Fitting an antibody to a bacterial glutaredoxin

The site on this bacterial glutaredoxin poses a problem of mixed chemistry. Methionines, isoleucines and aromatic rings offer nonpolar surface to bury, but they lie among arginines and lysines, whose charges need either water or a polar partner. An antibody Fv has to accommodate both with the same set of loops.

Target sequence: MKKITIYSTRICPYCVRAKNFFNKKNLEYTEIMIDRDPEQMREMMEKSGRQSVPQIFIGDYHVGGFDDLIEYDMDGKLEGLLG

Starting Fv: VH: QVQLVQSGAEVKKPGSSVKVSCKASGGTSSNYFVGWVRQAPGQGLEWVGSVFPIDDFKNYARKFQGRVTITADKSSNIAYMELTSLRFEDTAVYYCARVEFNEDPYDDDIDDDDRIVWGQGTTVTVSS VL: QSALTQPPSASGSPGQSVTISCTGTYNDIGFGDYVSWYQQHAGKVPKLMIFEASKRPSGVPDRFSGSKSGNTASLTVSGLQAEDEADYYCSSIDFFNPLYVFGGGTKLTVL

Predicted starting complex, target first:
């Protein structure tokens, strides 16, 4: 099972939904709060090419934001990413 | 559906303090954000500060730091804003605003989403 | 004080379209998609018209639309009606200093 990483901020509606998505599937994740850590914000932007939260990674693979996560799940692609 | 009711209008003297309450009813989430915004006569909206009650995270606009305290009591669903050392320019309508986060990942109904709800406003008048 | 720049006024005739701009910085408009637009009629509480740059809450007519490009957000009101005459405010989150920022407001007049 590959590691799930969520970059988030304190004020982030879709971050809450992304975390609840993983909780409902009994999937553990690591949350990185970028509004308290400028280096982590820079790292998220470099790794994702995005300037928004949430940004979700499974292992080294960038899934994207919440809408992307749900699209992967609805397309049946999520389990393949997890291994 | 969340509804916010604020405490009544206040008339205060310069140098005194005011504490405005904002009671939520009908709320469905324990994960929410409360902001305080004011509007002086003939002026635009101005953010005062906010609280995220779950971890008691607070942030105040720089011009109010040292004079404002924002608190929330999760058990009573009441948020408070206290402003001290009142000045004539603090005369304004003070609004609370509450964002409840939709926690269901599969709920696409915008009515249940992260809608901001405003209180009715509390007029604070500072006069001698 | 407002950190976002809006034109102080805008106007249009019934049935026309009007666009109101909201310009900020990378920290508040450029990063993320948390721009909100509020409509305020005189003596009333502000009403949320657009959230997350382009989304409409239920009950807001689809003639209200929002967009964002770079550090500028826009509210477009099409099919202008008399009841659209109001003050319009944009807001966003400064993610580098997590706080709300507001525009100074735009008075929309329906001619």
């Amino acid at each position: 099972m590959k590691k799930i990483t969520i970059y988030s901020t304190r004020i982030c509606p879709y971050c809450v939904r992304a975390k609840n998505f993983f909780n409902k599937k009994n999937l553990e994740y690591t949350e990185i709060m970028i509004d308290r850590d400028p280096e982590q914000m820079r790292e998220m932007m470099e790794k994702s090419g995005r300037q928004s939260v949430p940004q979700i990674f499974i292992g080294d693979y960038h899934v994207g934001g919440f809408d992307d996560l749900i699209e992967y799940d609805m397309d049946g692609k999520l389990e393949g990413l997890l291994g | 559906q969340v509804q916010l009711v604020q405490s009544g209008a206040e008339v205060k003297k310069p140098g005194s303090s005011v504490k405005v309450s904002c009671k939520a009813s009908g709320g469905t989430s324990s994960n929410y954000f409360v902001g305080w915004v004011r509007q002086a006569p003939g002026q635009g909206l101005e953010w005062v500060g906010s609280v995220f009650p779950i971890d008691d995270f607070k942030n105040y606009a720089r011009k109010f730091q040292g004079r404002v305290t924002i608190t929330a009591d999760k058990s009573s669903n009441i948020a408070y804003m206290e402003l001290t050392s009142l000045r004539f320019e603090d005369t304004a309508v003070y609004y609370c605003a509450r964002v409840e986060f939709n926690e269901d990942p599969y709920d696409d109904d915008i009515d249940d989403d992260d809608r901001i709800v405003w209180g009715q406003g509390t007029t604070v008048t500072v006069s001698s | 004080q407002s950190a976002l720049t809006q034109p102080p006024s805008a106007s249009g005739s019934p049935g026309q379209s009007v666009t109101i701009s909201c310009t900020g910085t990378y920290n508040d408009i450029g990063f993320g998609d948390y721009v909100s637009w509020y409509q305020q009629h005189a003596g009333k509480v502000p009403k949320l018209m657009i959230f997350e740059a382009s989304k409409r809450p239920s009950g807001v007519p689809d003639r209200f639309s929002g967009s964002k490009s770079g550090n500028t957000a826009s509210l477009t009101v099409s099919g202008l009606q008399a009841e659209d005459e109001a003050d319009y405010y944009c807001s966003s989150i400064d993610f580098f200093n997590p706080l709300y920022v507001f525009g100074g407001g735009t008075k929309l007049t329906v001619l």

The structures and binding effects described here are model predictions, and experiments might show otherwise. Numbering runs sequentially along each chain and follows no antibody scheme. Antibody residues carry a VH or VL prefix, and residues without one belong to the target.

In the starting model, the middle of the site is the loop from T9 to C12 and the helix beginning with P13 and Y14. CDR-H3 follows that helix past R17, N20, F21 and K24. On the other flank, CDR-L1 reaches the helical M44 and the loop bearing Q51 and S52, while CDR-L3 touches T9, I11 and M41. Each mutant is compared with the baseline, the best design up to that point, which at first is the starting Fv.

1. Introducing VL Y34L is predicted to leave affinity for the target about the same. The tyrosine, in CDR-L1, rests against P13, a typical pairing of an aromatic face with a proline ring. Leucine may keep enough nonpolar bulk to stand in, but the mutant cannot be placed on the target with confidence, so that reading is tentative. The baseline keeps its tyrosine.

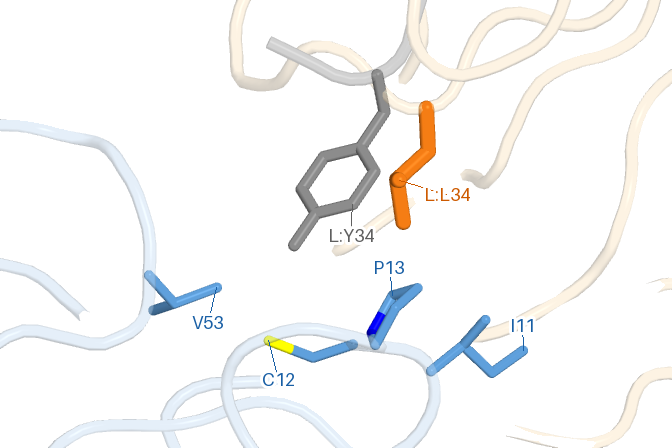
VL Y34L beside target I11, C12, P13 and V53, with the old side chain in gray, the new one in orange and the target's residues in blue. Each close-up shows one of several predicted models, with close polar atoms joined by dashes; the discussion ignores those that don't recur across predictions.

2. For VL Y34V, the prediction is a setback. Valine is shorter than leucine and branches right next to the backbone, so it may fail to reach the P13 surface that tyrosine covers. With the pose again uncertain, this is an inference from shape alone, and the mutation is dropped.

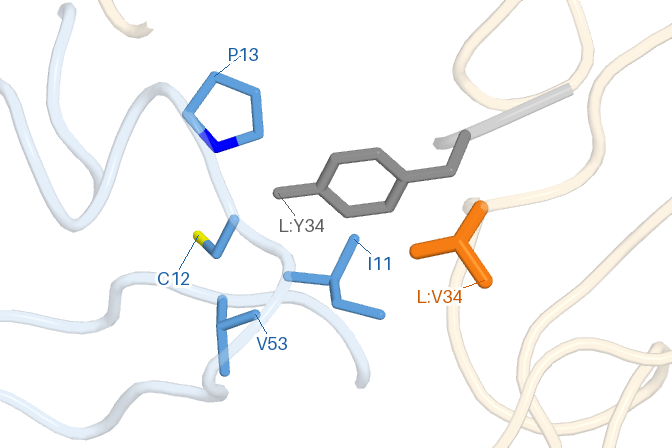
VL Y34V with target I11, C12, P13 and V53.

3. Scoring VH P105K/VL Y34K suggests poorer binding. In the baseline, VH P105 of CDR-H3 nestles among N20, F21, K24 and F66, and its backbone hydrogen bonds to R17. A lysine there would bring positive charge close to R17 and K24, while the other would replace the ring lying on P13. Either could be costly, and no reliable model of the complex emerges to separate them. Neither is kept.

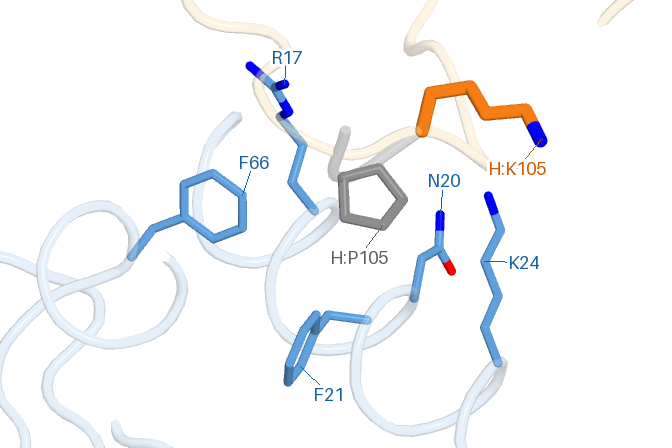
VH P105K, laid onto the earlier design's pose, with target R17, N20, F21, K24 and F66.

4. VL F96M makes predicted binding stronger. The phenylalanine, in CDR-L3, touches only M41. Methionine keeps that contact, extends along R36, D37 and P38, and forms a backbone-to-backbone hydrogen bond with R36. Its flexible, unbranched chain probably follows this turn from loop into helix better than a rigid ring does. Elsewhere VH F57 picks up R36, VH F101 picks up I11 and VH N102 meets R17, although the backbone of VH D104 loses its hydrogen bond to R17. This mutant becomes the baseline.

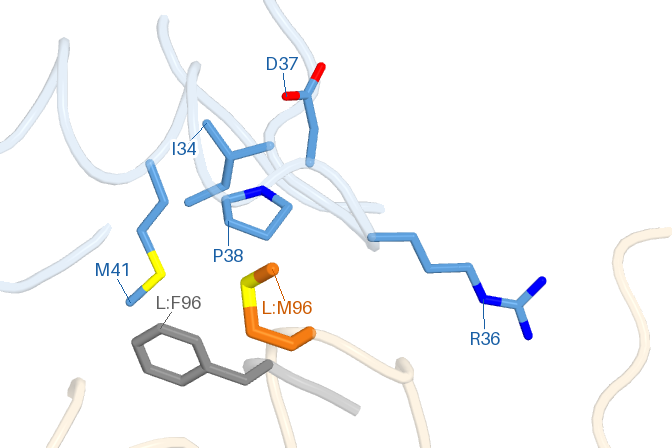
VL F96M with target I34, R36, D37, P38 and M41.

5. Introducing VH F33L/VL M96F lowers the predicted affinity. The leucine, in CDR-H1, touches I11 just as the phenylalanine does. The restored VL F96 holds the backbone hydrogen bond to R36, so that bond does not require methionine, but its packing shrinks back to M41. VH F101 also loses I11, and VH D114 loses P13. The reversion is a plausible cause, though this pair alone cannot apportion the loss, and the baseline stands.

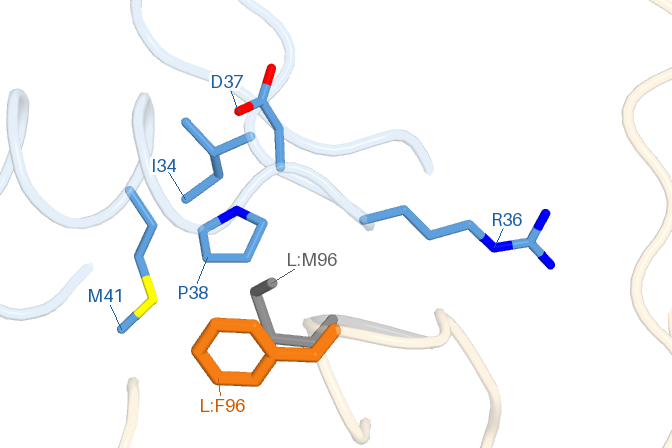
VL M96F with target I34, R36, D37, P38 and M41.

6. The computed result for VH P105E is a setback. Glutamate might seem a natural partner for K24, but the proline it replaces also lies against F21 and F66, which are poor company for a carboxylate. The mutation additionally frees a backbone angle that proline holds fixed. Both are possible explanations, since the mutant has no dependable pose, and proline stays.

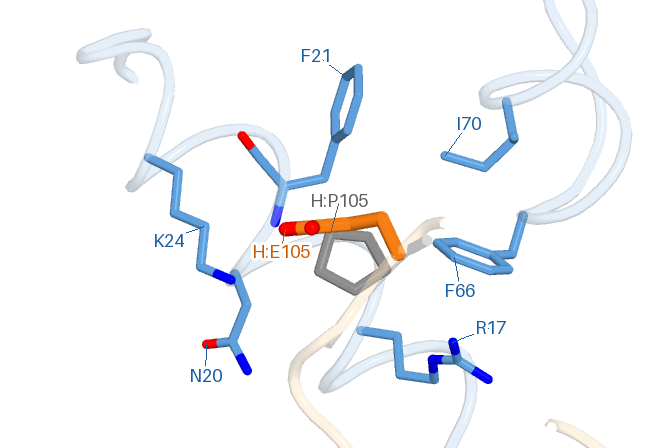
VH P105E with target R17, N20, F21, K24, F66 and I70.

7. Scoring VH D107N/VL Y26L suggests better binding. VH residue 107, in CDR-H3, only grazes R17 whether it is aspartate or asparagine. In CDR-L1, the tyrosine contacts M41 and Q51 and hydrogen bonds to the latter. Leucine keeps just the packing against Q51, but the backbone of VL G30 now supplies a hydrogen bond to that residue. The smaller side chain may let the loop settle closer, or removing a charge from a very acidic CDR-H3 may help. Neither mutation is tested alone, so they share the credit and enter the baseline together.

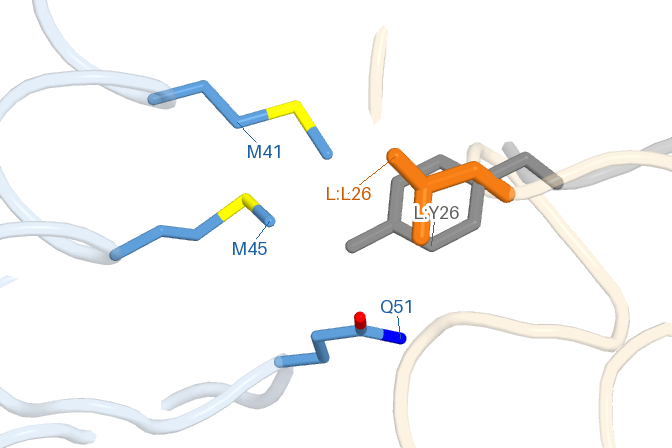
VL Y26L with target M41, M45 and Q51.

8. VH P105L/VL F31L makes predicted binding much weaker. VL F31, in CDR-L1, occupies a hollow lined by I34, M41, M44, Q51, S52 and V53, while VH P105 sits against F21, K24 and F66 on the opposite flank. Both replacements are hydrophobic, so the likely trouble is shape, with two fitted rings lost at once. The model gives no trustworthy placement in which to check this, and the pair is discarded.

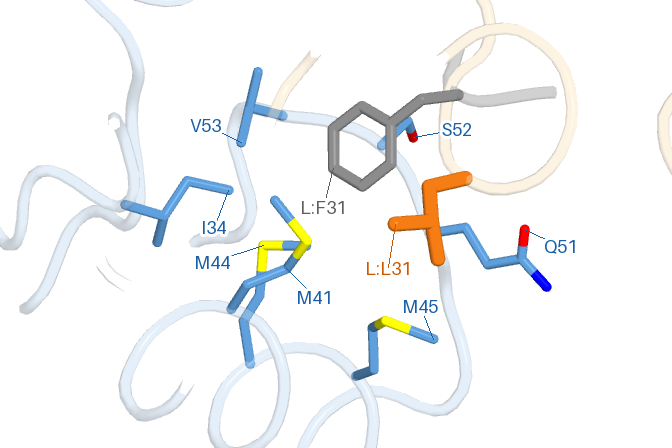
VL F31L with target I34, M41, M44, M45, Q51, S52 and V53.

9. Introducing VL Y100G is expected to lower affinity. The tyrosine of CDR-L3 helps cover I11, and glycine makes no lasting contact with the target. VH K58, VL F95 and VL P98 gain interactions with R36, but VH N102 leaves R17, VL Y34 leaves Y14 and VL F95 leaves V53. Such scattered changes suggest that the ring also braces the surrounding loops, so it is retained.

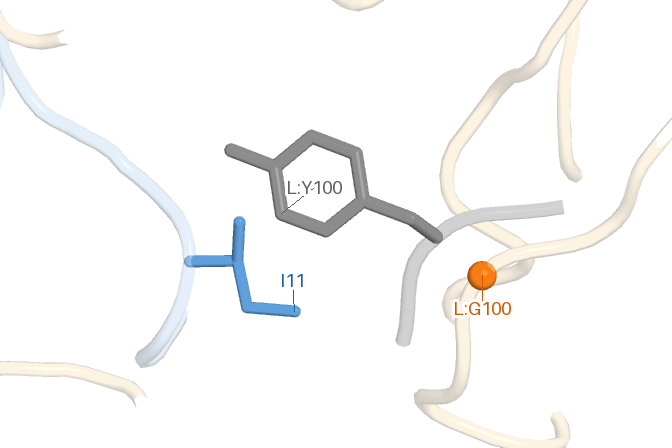
VL Y100G with target I11.

10. For VL F31P, the prediction is a large setback. Proline is too short to fill the hollow between M41, M44 and V53. It could also distort the backbone between VL G30 and VL G32, both of which hydrogen bond to Q51 in models of this interface. The binding mode is left unresolved, so these remain inferences, and phenylalanine stays.

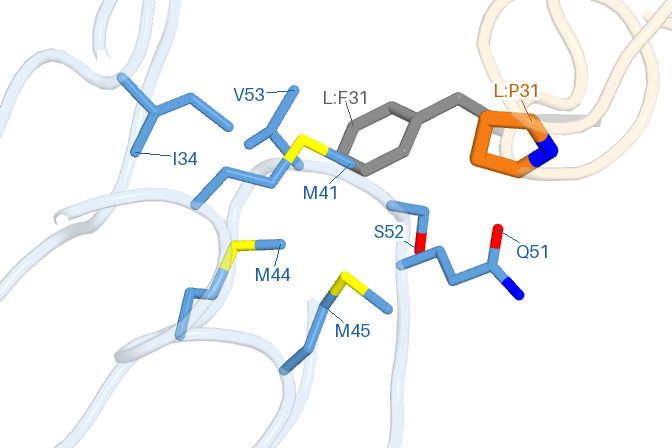
VL F31P with target I34, M41, M44, M45, Q51, S52 and V53.

11. Scoring VH P105L on its own suggests poorer binding. Leucine gives up the contacts with F21, K24 and F66 and leans on R17 instead. Lysine, glutamate and leucine have now each appeared here in a weaker mutant, which points to proline's compact shape or backbone restraint as the useful property. The loss is smaller than in mutant 8, implying that VL F31L adds damage of its own there. The baseline is unchanged.

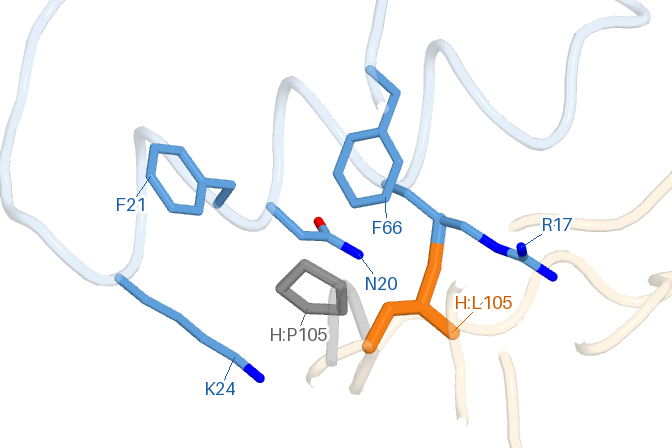
VH P105L with target R17, N20, F21, K24 and F66.

12. VH F33L, this time alone, makes predicted binding much stronger. Leucine contacts I11 as phenylalanine does, and the one new interaction is a salt bridge from VH D108 in CDR-H3 to R17. A smaller side chain may allow CDR-H3 to seat better, but the local contacts do not explain a gain of this size. The result points toward VL M96F as the liability in mutant 5, although the baseline has also changed since then. VH L33 is carried forward.

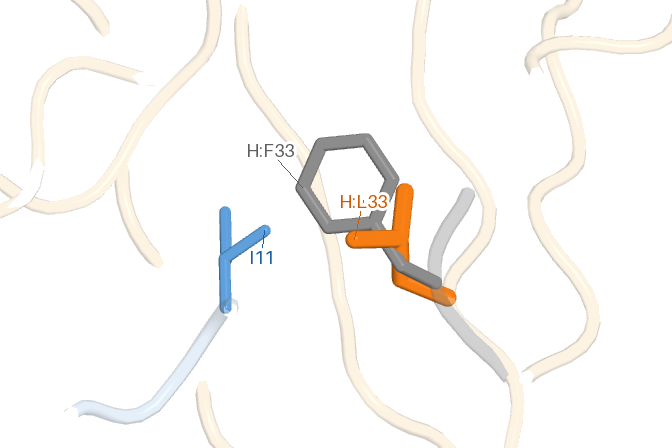
VH F33L with target I11.

13. Introducing VL F31W sharply lowers the predicted affinity. Tryptophan still meets M41, M44, Q51 and S52 and adds I34 and M45, but it loses V53. VL L26 also loses the contact with M41 that it has in this baseline, while VH Y106 gains M74. The larger ring apparently cannot sit as phenylalanine does, and touching more of the target does not compensate. The mutation is not adopted.

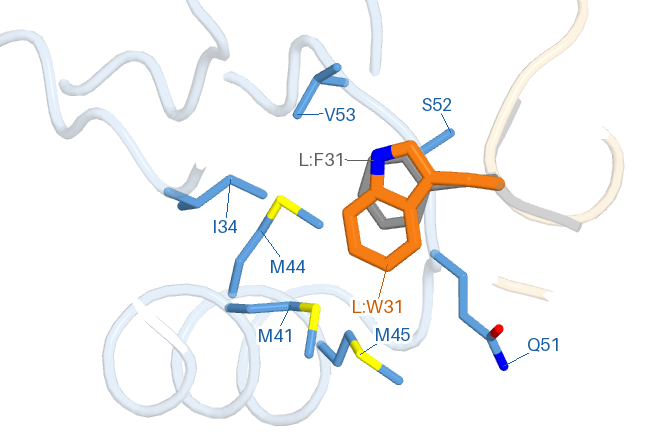
VL F31W with target I34, M41, M44, M45, Q51, S52 and V53.

14. The computed result for VL Y34K is a large setback. In this baseline the tyrosine lies against both P13 and Y14, whereas lysine only brushes P13, and a new contact between VL F31 and I34 does not make up the difference. Taken with the leucine and valine mutants, this suggests that the position needs a reasonably large, uncharged side chain. Tyrosine remains.

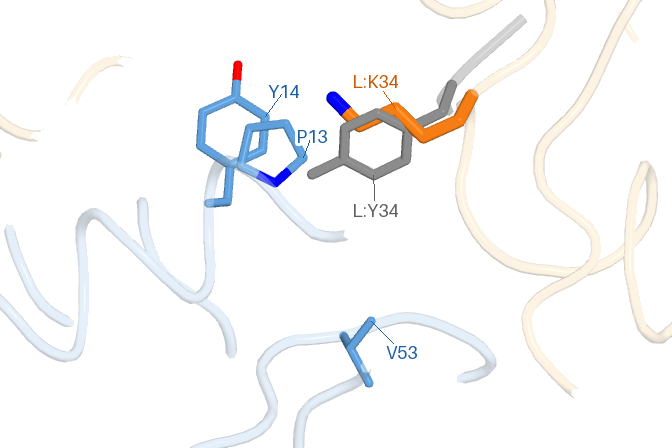
VL Y34K with target P13, Y14 and V53.

15. Scoring VH N102S suggests poorer binding. Serine still touches R17, so the visible changes lie elsewhere in CDR-H3. VH D108 loses its salt bridge to R17, VH F101 loses V16, and VH P105 loses F66 while gaining a backbone hydrogen bond to R17. The asparagine may help hold the loop in a shape that presents these neighbors, and it is kept.

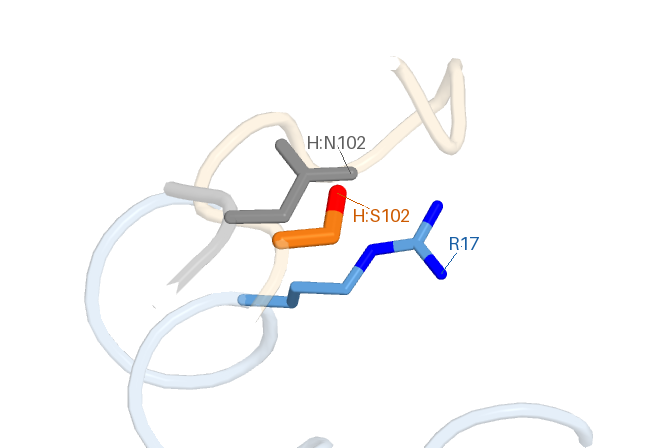
VH N102S with target R17.

16. VL F31R/VL F95L makes predicted binding much weaker. The two phenylalanines share V53, with VL F31 also reaching the methionines and VL F95, in CDR-L3, reaching T9. Arginine would put a charge into a largely nonpolar hollow, and leucine would offer less surface beside it. The other substitutions at VL 31 make arginine suspect, but the pose is unreliable and VL F95L is never tested alone. Both rings stay.

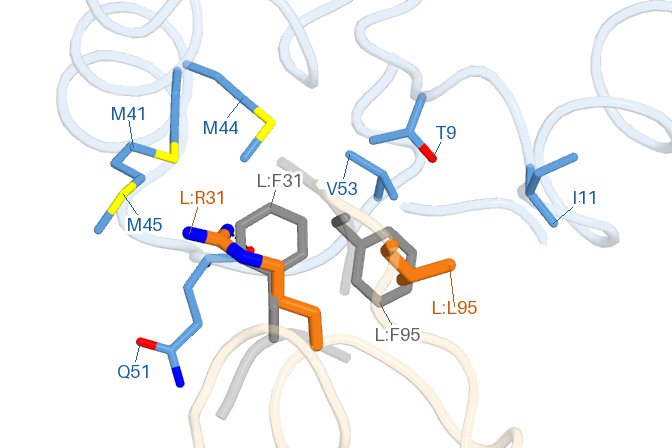
VL F31R and VL F95L with target T9, I11, M41, M44, M45, Q51 and V53.

17. Introducing VH D108E lowers the predicted affinity. Aspartate forms a salt bridge with R17, whereas glutamate, despite the same charge, finds no consistent partner on the target. Its extra methylene probably carries the carboxylate out of position. The baseline keeps aspartate.

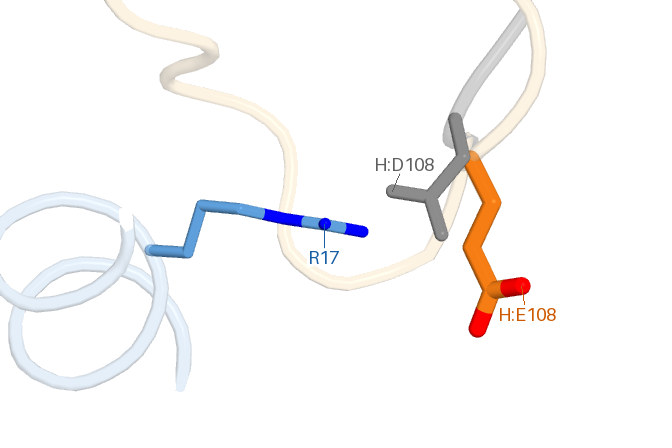
VH D108E with target R17.

The best design overall is mutant 12, which carries VH F33L/VH D107N/VL Y26L/VL F96M. It is predicted to bind much better than the starting Fv, and its interface is modelled with confidence.

Final Fv: VH: QVQLVQSGAEVKKPGSSVKVSCKASGGTSSNYLVGWVRQAPGQGLEWVGSVFPIDDFKNYARKFQGRVTITADKSSNIAYMELTSLRFEDTAVYYCARVEFNEDPYNDDIDDDDRIVWGQGTTVTVSS VL: QSALTQPPSASGSPGQSVTISCTGTLNDIGFGDYVSWYQQHAGKVPKLMIFEASKRPSGVPDRFSGSKSGNTASLTVSGLQAEDEADYYCSSIDFMNPLYVFGGGTKLTVL

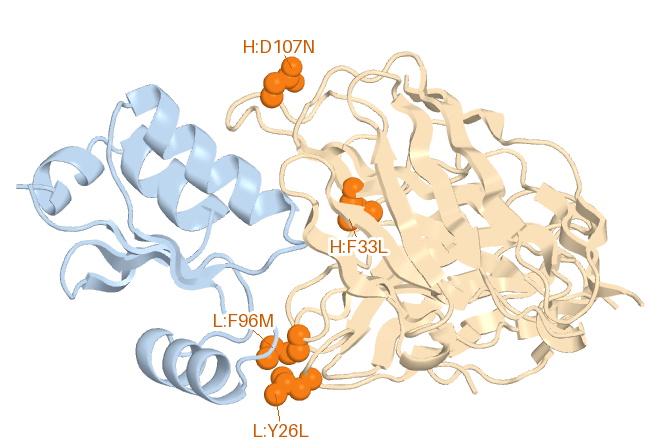
The whole final complex, with the target in pale blue, the binder in pale orange and the side chains that differ from the start as orange spheres.

What the predictions favor against this target is closely fitted nonpolar packing, with acids placed to meet its basic residues. The hollow at M41, M44 and V53 prefers phenylalanine at VL 31, and every mutant with something smaller, larger or charged there fares much worse. P13 and Y14 are well served by tyrosine at VL 34, with leucine a doubtful substitute. I11 favors leucine at VH 33 alongside the ring of VL Y100, the stretch from R36 to M41 favors flexible methionine at VL 96, and the patch at F21 and F66 favors proline at VH 105.

Among the polar contacts, R17 is best met by aspartate at VH 108, apparently supported by asparagine at VH 102. VL L26 and VH N107 are favored as a pair. The final model also joins VH D55 to R10, VH D104 to K24 and VH D114 to R17, and uses backbone hydrogen bonds at Q51 and R36, though no mutant isolates these interactions. The predictions argue against putting charges on the nonpolar patches, removing the rings that cover them, or assuming that a slightly longer or larger side chain will do the same job.